# Tuning a minibinder against a bacterial ester cyclase

A tryptophan lies on the beta sheet of this bacterial ester cyclase, among methionines and leucines that form a nonpolar patch edged with charged residues. A 64-residue minibinder lays two helices across it.

Target sequence: MQDLLELNKAVVRRFNYEVLQDGNLDSFAEIMHPEFINRTAPPTADNGAQGMINTVKNVLHQAFPGLKVDILEQIAEGDLVSSRKTITGKHTGNLLGIPPTGLDIKIDVMDMVRLKDGQYLEHWGLNTIPLIIAQLKDAAERMAAEK

Starting binder sequence: GKTLGQIVLEMTDEFEKSELRQTKAAFFPDGNETNPLGREWKRLLLAQVKNFRDATKKQQREQQ

The two are predicted to dock like this:
Amino acid sequence: MQDLLELNKAVVRRFNYEVLQDGNLDSFAEIMHPEFINRTAPPTADNGAQGMINTVKNVLHQAFPGLKVDILEQIAEGDLVSSRKTITGKHTGNLLGIPPTGLDIKIDVMDMVRLKDGQYLEHWGLNTIPLIIAQLKDAAERMAAEK
Amino acid sequence: GKTLGQIVLEMTDEFEKSELRQTKAAFFPDGNETNPLGREWKRLLLAQVKNFRDATKKQQREQQ
């Protein structure tokens, strides 16, 4: 039904802007289904809601305060929504031990979310966060050497 | 029209092509894959792409 597809896309937009971009924990708690599983979480990380919000708060927002999310494409079918998006920001905080470089960053993201009753039930993701980490580590090392 | 699965697989292929091209330009400009940061990113990129493609194909089959 077209109404369900539009409602599901709206939930995903709400997650991206209110949670991923703005860090709103009340919105996060409302959107996440109690049985949520991130199917592409690292094997050593929490694959539930706590792992996802930890990445948002303690990795992304720590390193890139004021980051912006832009959804470039969104497709819904059945109970699935897929998004292609970017996260942009400036490296002004600590990133997993890497000191701030002041450099602008752009993270490319694709994901696919299964929703149930307007809540996130399953998530699969593909992103360039590890590339950005590698690039910023290299930049920080070069800056330290250029005194 | 195209199904969600078809569209997502196409976007995944374009994502992979674009990221591999950028990785080559940034870390392997002479074609030799000796830069350890470039090699690690390429490994992680290909693993992520494989996992995402496999998940998309599984969901596409389950939707039929």

All structures and shifts in binding described here come from computation, not experiment. Each design is compared with the parent, the best design so far, and its substitutions are kept only if it replaces that parent. Substituted residues always belong to the binder.

## Design 1

Met11 to Ile and Phe15 to Tyr alter the first helix. Met11 rests on target Glu73, Arg84 and Met110, and Phe15 on Asp108, Met110 and Leu126 through Thr128. The pair is predicted to weaken binding greatly. Ile11 retains only Met110, while Tyr15 hydrogen-bonds to the Asn127 backbone but leaves Asp108 and Met110. Thinner packing probably outweighs the new bond.

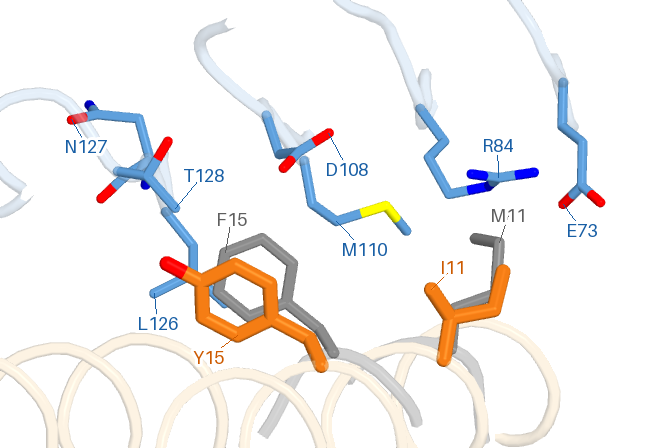
Met11 to Ile and Phe15 to Tyr near target Met110 and Asn127, with old side chains gray, new ones orange and target residues blue. These views use one predicted model apiece and draw its polar contacts as dashes; some don't hold up in repeat predictions, and the text doesn't count them.

## Design 2

Thr12 to Tyr replaces a residue grazing target Met110 and Leu126, and Leu44 to Val one grazing Pro130. Computed binding goes down sharply. No reliable binding mode emerges, so contacts cannot explain the loss.

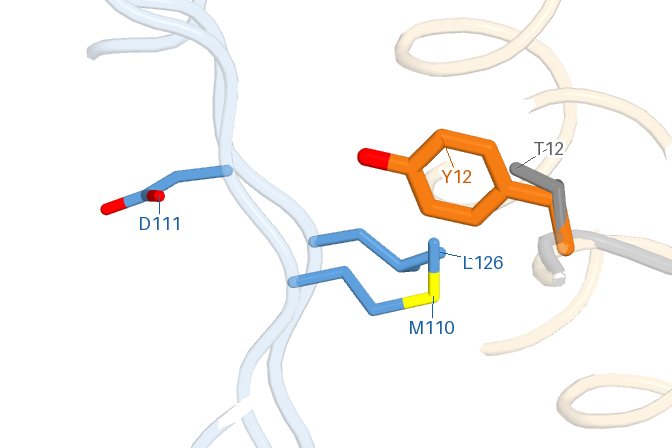
Thr12 to Tyr, overlaid on the parent's pose, near target Met110 and Leu126.

## Design 3

Val49 to Leu and Phe52 to Leu change the second helix. Val49 touches target Leu126, while Phe52 spans Met110 through Met112 and Trp124 through Leu126. The design is expected to reduce affinity. Leu49 only brushes Leu126, and Leu52 loses Asp111, Met112 and Gly125, suggesting that a flat ring covers these strands better.

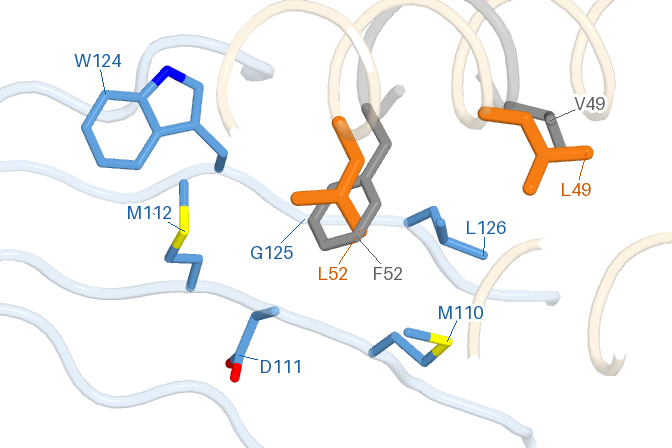
Val49 to Leu and Phe52 to Leu beside target Met110, Trp124 and Leu126.

## Design 4

Met11 to Phe and Phe15 to Arg replace neighbors that share target Met110. Together they are predicted to be strongly deleterious. The binder's placement becomes uncertain, perhaps because arginine brings charge onto nonpolar surface.

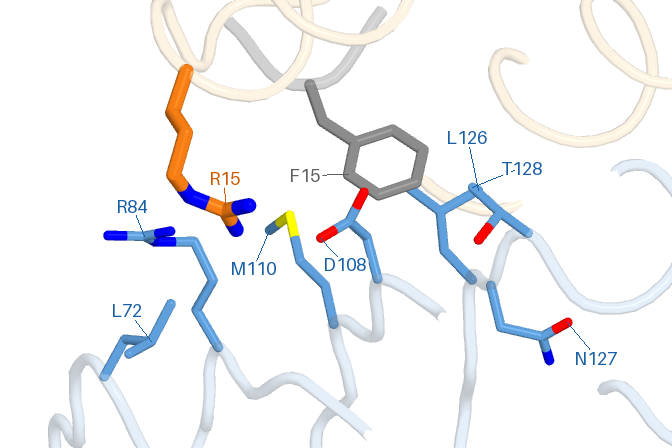
Phe15 to Arg, overlaid on the parent's pose, near target Asp108, Met110 and Leu126.

## Design 5

Thr3 to Tyr changes a loop residue skimming target Glu77, and Val49 to Phe changes a contact with target Leu126. The combination is predicted to diminish binding severely. The modelled complex is too uncertain to show whether either ring crowds the interface.

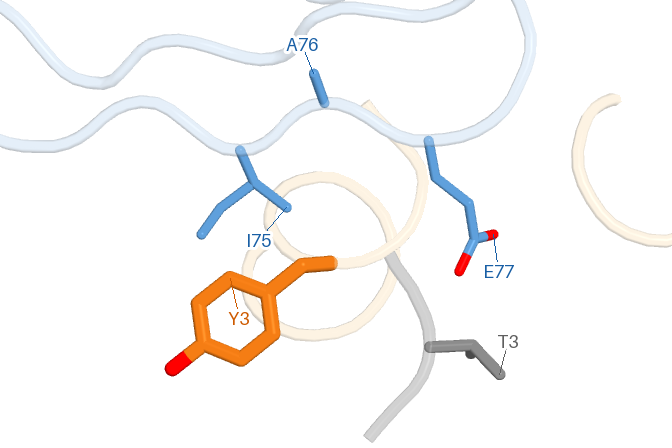
Thr3 to Tyr, overlaid on the parent's pose, beside target Ile75 through Glu77.

## Design 6

Leu4 to Met accompanies Met11 to Tyr. Leu4 sits against target Ile75 through Glu77 and Leu80, with a backbone hydrogen bond to Glu77; Met11 meets Glu73, Arg84 and Met110. Computed binding goes down steeply. Met4 reaches target Val81 and Ser82 but loses the hydrogen bond, and Tyr11 loses Arg84. Either loss could outweigh the extra reach.

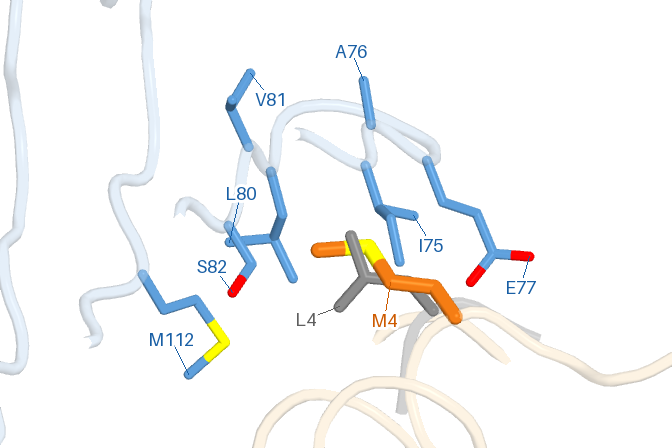
Leu4 to Met among target Ile75, Glu77, Leu80 and Ser82.

## Design 7

Leu4 to Ile and Ile7 to Phe exchange first-helix residues that both lean on target Ile75. They are predicted to weaken binding. Ile4 keeps the backbone bond and trades target Ala76 for Val81 and Ser82, while Phe7 adds Glu73. These contacts offer no clear explanation.

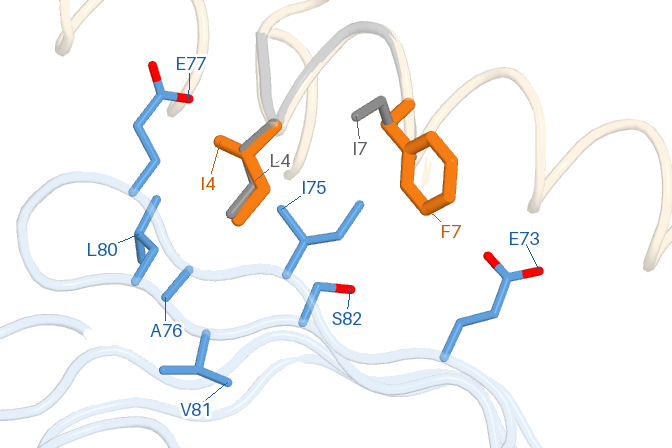
Leu4 to Ile and Ile7 to Phe near target Glu73, Ile75 and Glu77.

## Design 8

Gln59 to Asp replaces a second-helix residue that touches target Met112 and Trp124 and hydrogen-bonds to Arg114. This is expected to reduce affinity greatly. No dependable pose results. Despite the nearby arginine, a short carboxylate probably pays heavily for shedding water beside nonpolar side chains.

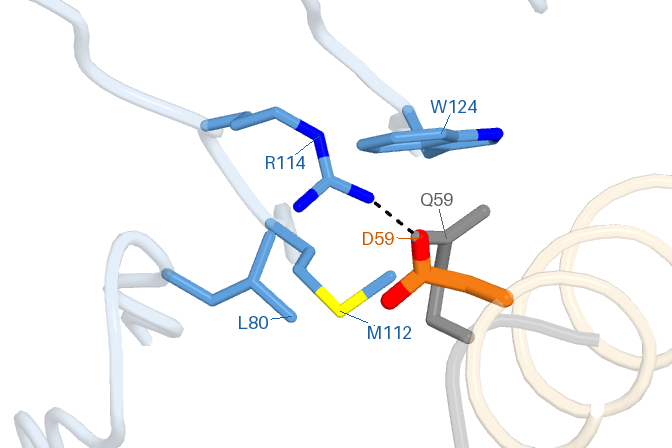
Gln59 to Asp beside target Met112, Arg114 and Trp124.

## Design 9

Phe15 to Arg now comes alone, replacing the ring over target Met110 and Leu126. It is predicted to be highly deleterious. The binder finds no convincing position, suggesting that possible pairing with target Asp108 cannot make up for aromatic packing.

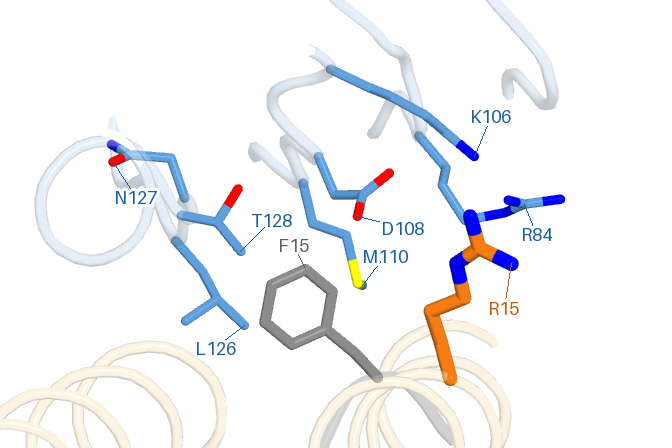
Phe15 to Arg, overlaid on the parent's pose, near target Lys106, Asp108 and Met110.

## Design 10

Val8 to Tyr changes a residue lightly touching target Ser82 and Met110, and Gln63 to Tyr one lying against Leu80. Computed binding goes down markedly. The arrangement is unresolved, though tyrosine may be too large for position 8.

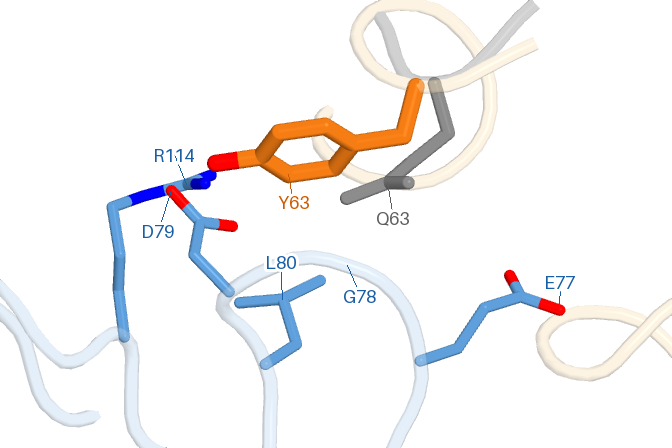
Gln63 to Tyr, overlaid on the parent's pose, near target Asp79 and Leu80.

## Design 11

Gln48 to Asp alters a second-helix residue that contacts target Leu126 and hydrogen-bonds to the Asn127 backbone. The substitution is predicted to diminish binding. Asp48 scarcely reaches Leu126 and loses the bond, so the cost may reflect shorter reach, added charge or both.

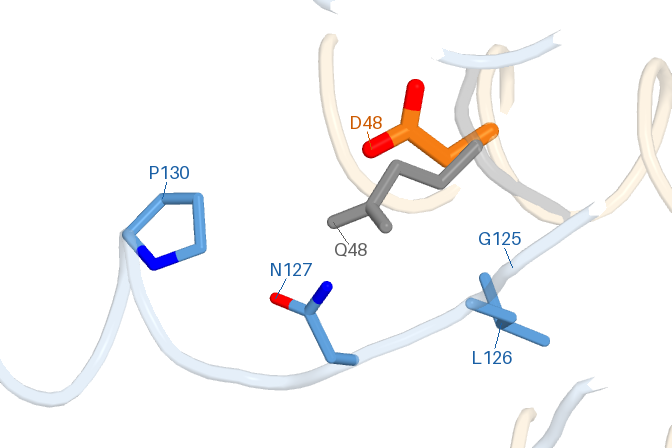
Gln48 to Asp beside target Leu126 and Asn127.

## Design 12

Phe15 to Ser removes the ring on target Met110 and Leu126, while Gln59 to Phe replaces the partner of target Arg114. The pair is expected to reduce affinity substantially. No trustworthy pose is available. Losing Phe15 is a plausible cause, which leaves Phe59 hard to judge.

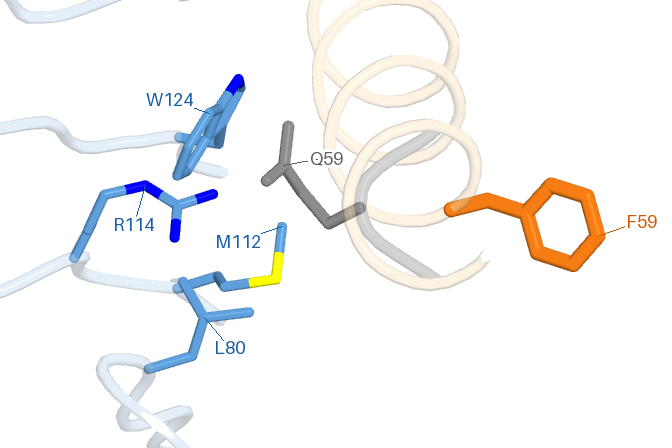
Gln59 to Phe, overlaid on the parent's pose, near target Met112, Arg114 and Trp124.

## Design 13

Gln48 to Ser and Gln59 to Leu replace the hydrogen-bond partners of target Asn127 and Arg114. Together they are predicted to strengthen binding, and this design becomes the parent.

Both bonds disappear, and Ser48 only skims target Leu126. Leu59, however, nestles against target Leu80, Met112 and Trp124, and binder Thr56 gains Met112. Leucine's fit to this nonpolar cluster is the likely benefit, although neither substitution is tested alone.

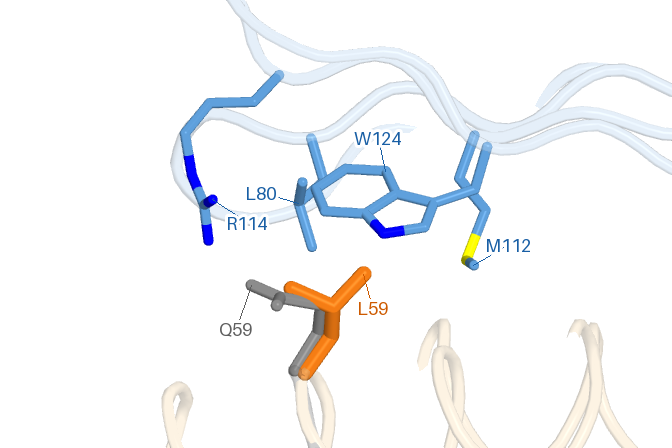
Gln59 to Leu among target Leu80, Met112 and Trp124.

## Design 14

Ser18 to Gln and Glu19 to Ala lie in the first helix. Ser18 has no lasting target contact, while Glu19 touches target Thr128 and sits near the negatively charged Asp108. Computed binding goes up, and both substitutions carry forward.

Gln18 stays free and Ala19 just grazes Thr128, but binder Gln22 now hydrogen-bonds to Asp108 and contacts target Leu131. Relief of charge repulsion may explain the pair's gain.

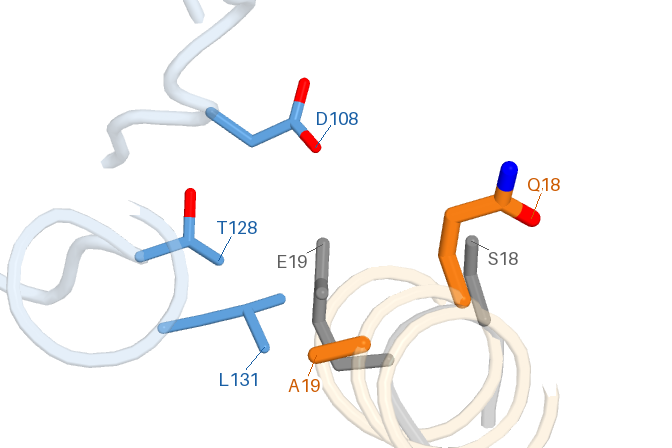
Ser18 to Gln and Glu19 to Ala near target Asp108, Thr128 and Leu131.

## Design 15

Val49 to Trp changes the contact with target Leu126, and Leu59 to Ile the contact with Leu80, Met112 and Trp124. This is predicted to weaken binding drastically. The pose is uncertain; tryptophan's bulk or isoleucine's branching near the backbone could spoil the fit.

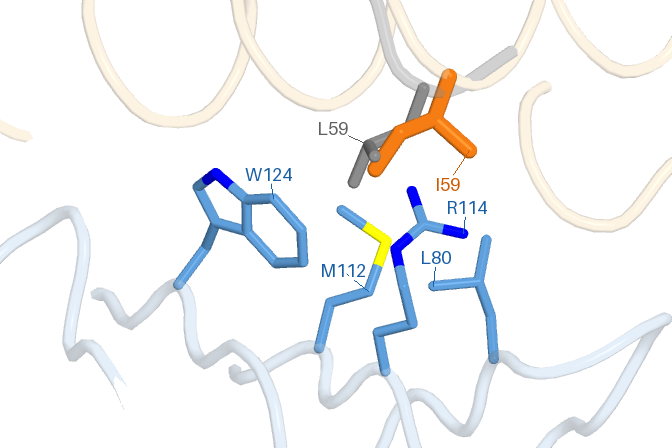
Leu59 to Ile beside target Leu80, Met112 and Trp124.

## Design 16

Thr12 to Gly accompanies Leu37 to Arg. Thr12 brushes target Met110 and Leu126, while second-helix Leu37 meets Asp138 on a target helix. The design is predicted to be strongly deleterious. Arg37 forms a salt bridge with Asp138, but binder Leu4, Val49 and Ala55 lose target Leu80, Leu126 and Trp124, respectively. Glycine may loosen the first helix and shift the packing.

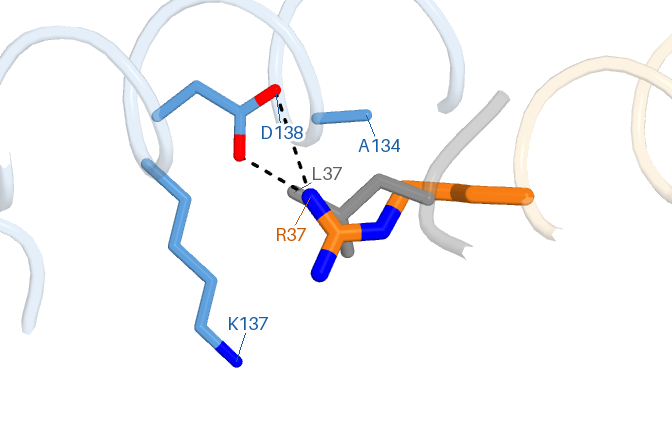
Leu37 to Arg near target Lys137 and Asp138.

## Design 17

Trp41 to Ala removes a large second-helix ring lying on target Thr128, Pro130 and Leu131. The substitution is expected to enhance affinity and is kept in the new parent.

Ala41 makes little contact itself, but binder Leu37, Leu44 and Leu45 gain target Lys137, Pro130 and Thr128, respectively. The tryptophan probably acts as a wedge, and removing it lets the surrounding leucines settle.

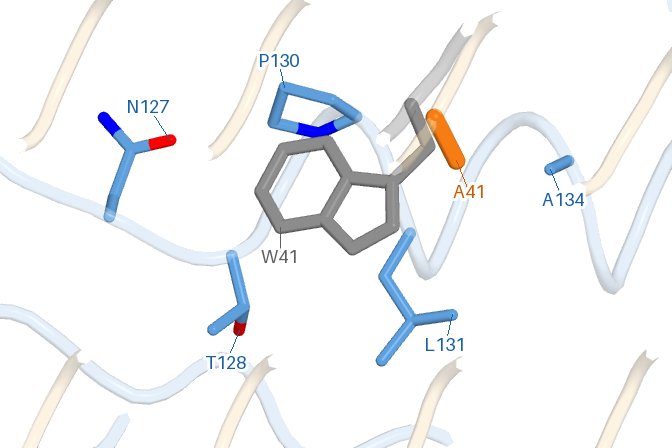
Trp41 to Ala beside target Thr128, Pro130 and Leu131.

## Design 18

Phe15 to Tyr returns with Phe27 to Asp. Phe15 covers the patch around target Met110, while first-helix Phe27 now rests on target Ala134, Gln135 and Asp138. Computed binding goes down. Tyr15 preserves its packing and hydrogen-bonds to the backbone of target Asn127 and Thr128, but Asp27 retains only Gln135. Lost coverage and negative charge near Asp138 may outweigh those bonds.

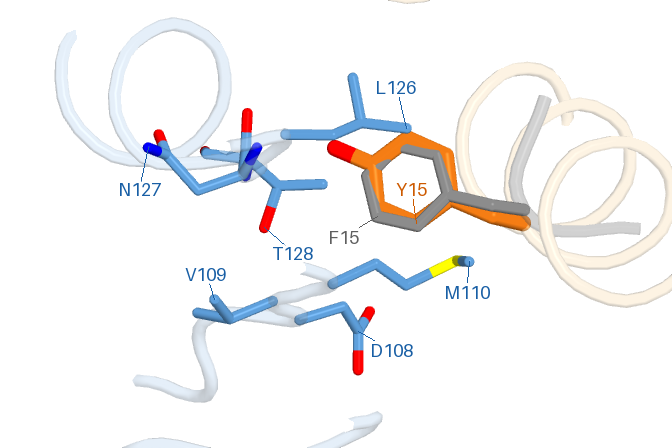
Phe15 to Tyr near target Met110, Asn127 and Thr128.

## Design 19

Phe27 to Val replaces the ring on the target helix, and Ala55 to Met a small residue against target Trp124. The pair is predicted to diminish binding. Met55 adds target Met112, but Val27 keeps only Ala134, and binder Gln22, Leu37 and Leu44 also lose contacts along that helix. A looser fit there is the probable cost.

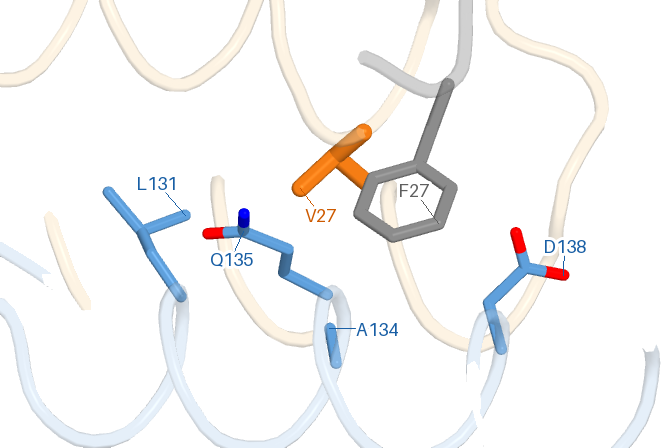
Phe27 to Val beside target Ala134, Gln135 and Asp138.

## What the predictions favor

Design 17 is the best overall and is predicted to boost binding greatly over the start. It combines Ser18 to Gln, Glu19 to Ala, Trp41 to Ala, Gln48 to Ser and Gln59 to Leu.

Final binder sequence: GKTLGQIVLEMTDEFEKQALRQTKAAFFPDGNETNPLGREAKRLLLASVKNFRDATKKLQREQQ

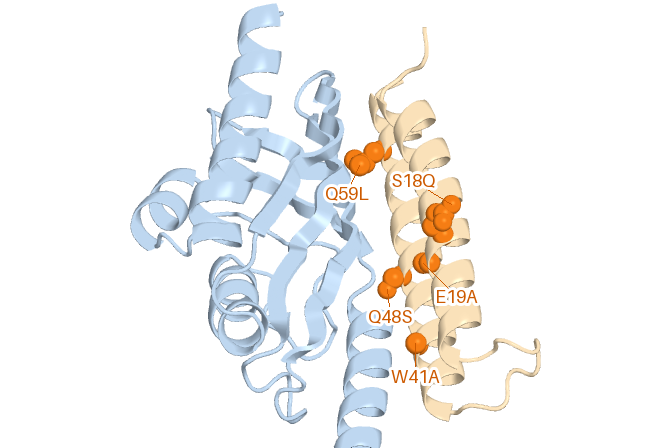
The final complex, with the target pale blue, the binder pale orange and side chains that differ from the start as orange spheres.

The predictions favor broad nonpolar coverage of the target's sheet. Binder Phe15 and Phe52 supply flat rings over target Met110 and Leu126. Binder Leu4, Ile7 and Met11 gather nonaromatic side chains around target Ile75, with Leu4 keeping its backbone bond to Glu77. Leucine at binder position 59 suits the cluster around target Trp124.

Along the target helix, they favor a ring at binder position 27 and a small residue at 41, leaving room for Leu37, Leu44 and Leu45. They disfavor arginine at binder position 15 and aspartate at 48 or 59. Paired substitutions also suggest avoiding acids at 19 and 27, glycine at 12, and rings at 11 or 49. On this surface, the predictions tend to reward close nonpolar fit over an extra hydrogen bond or salt bridge.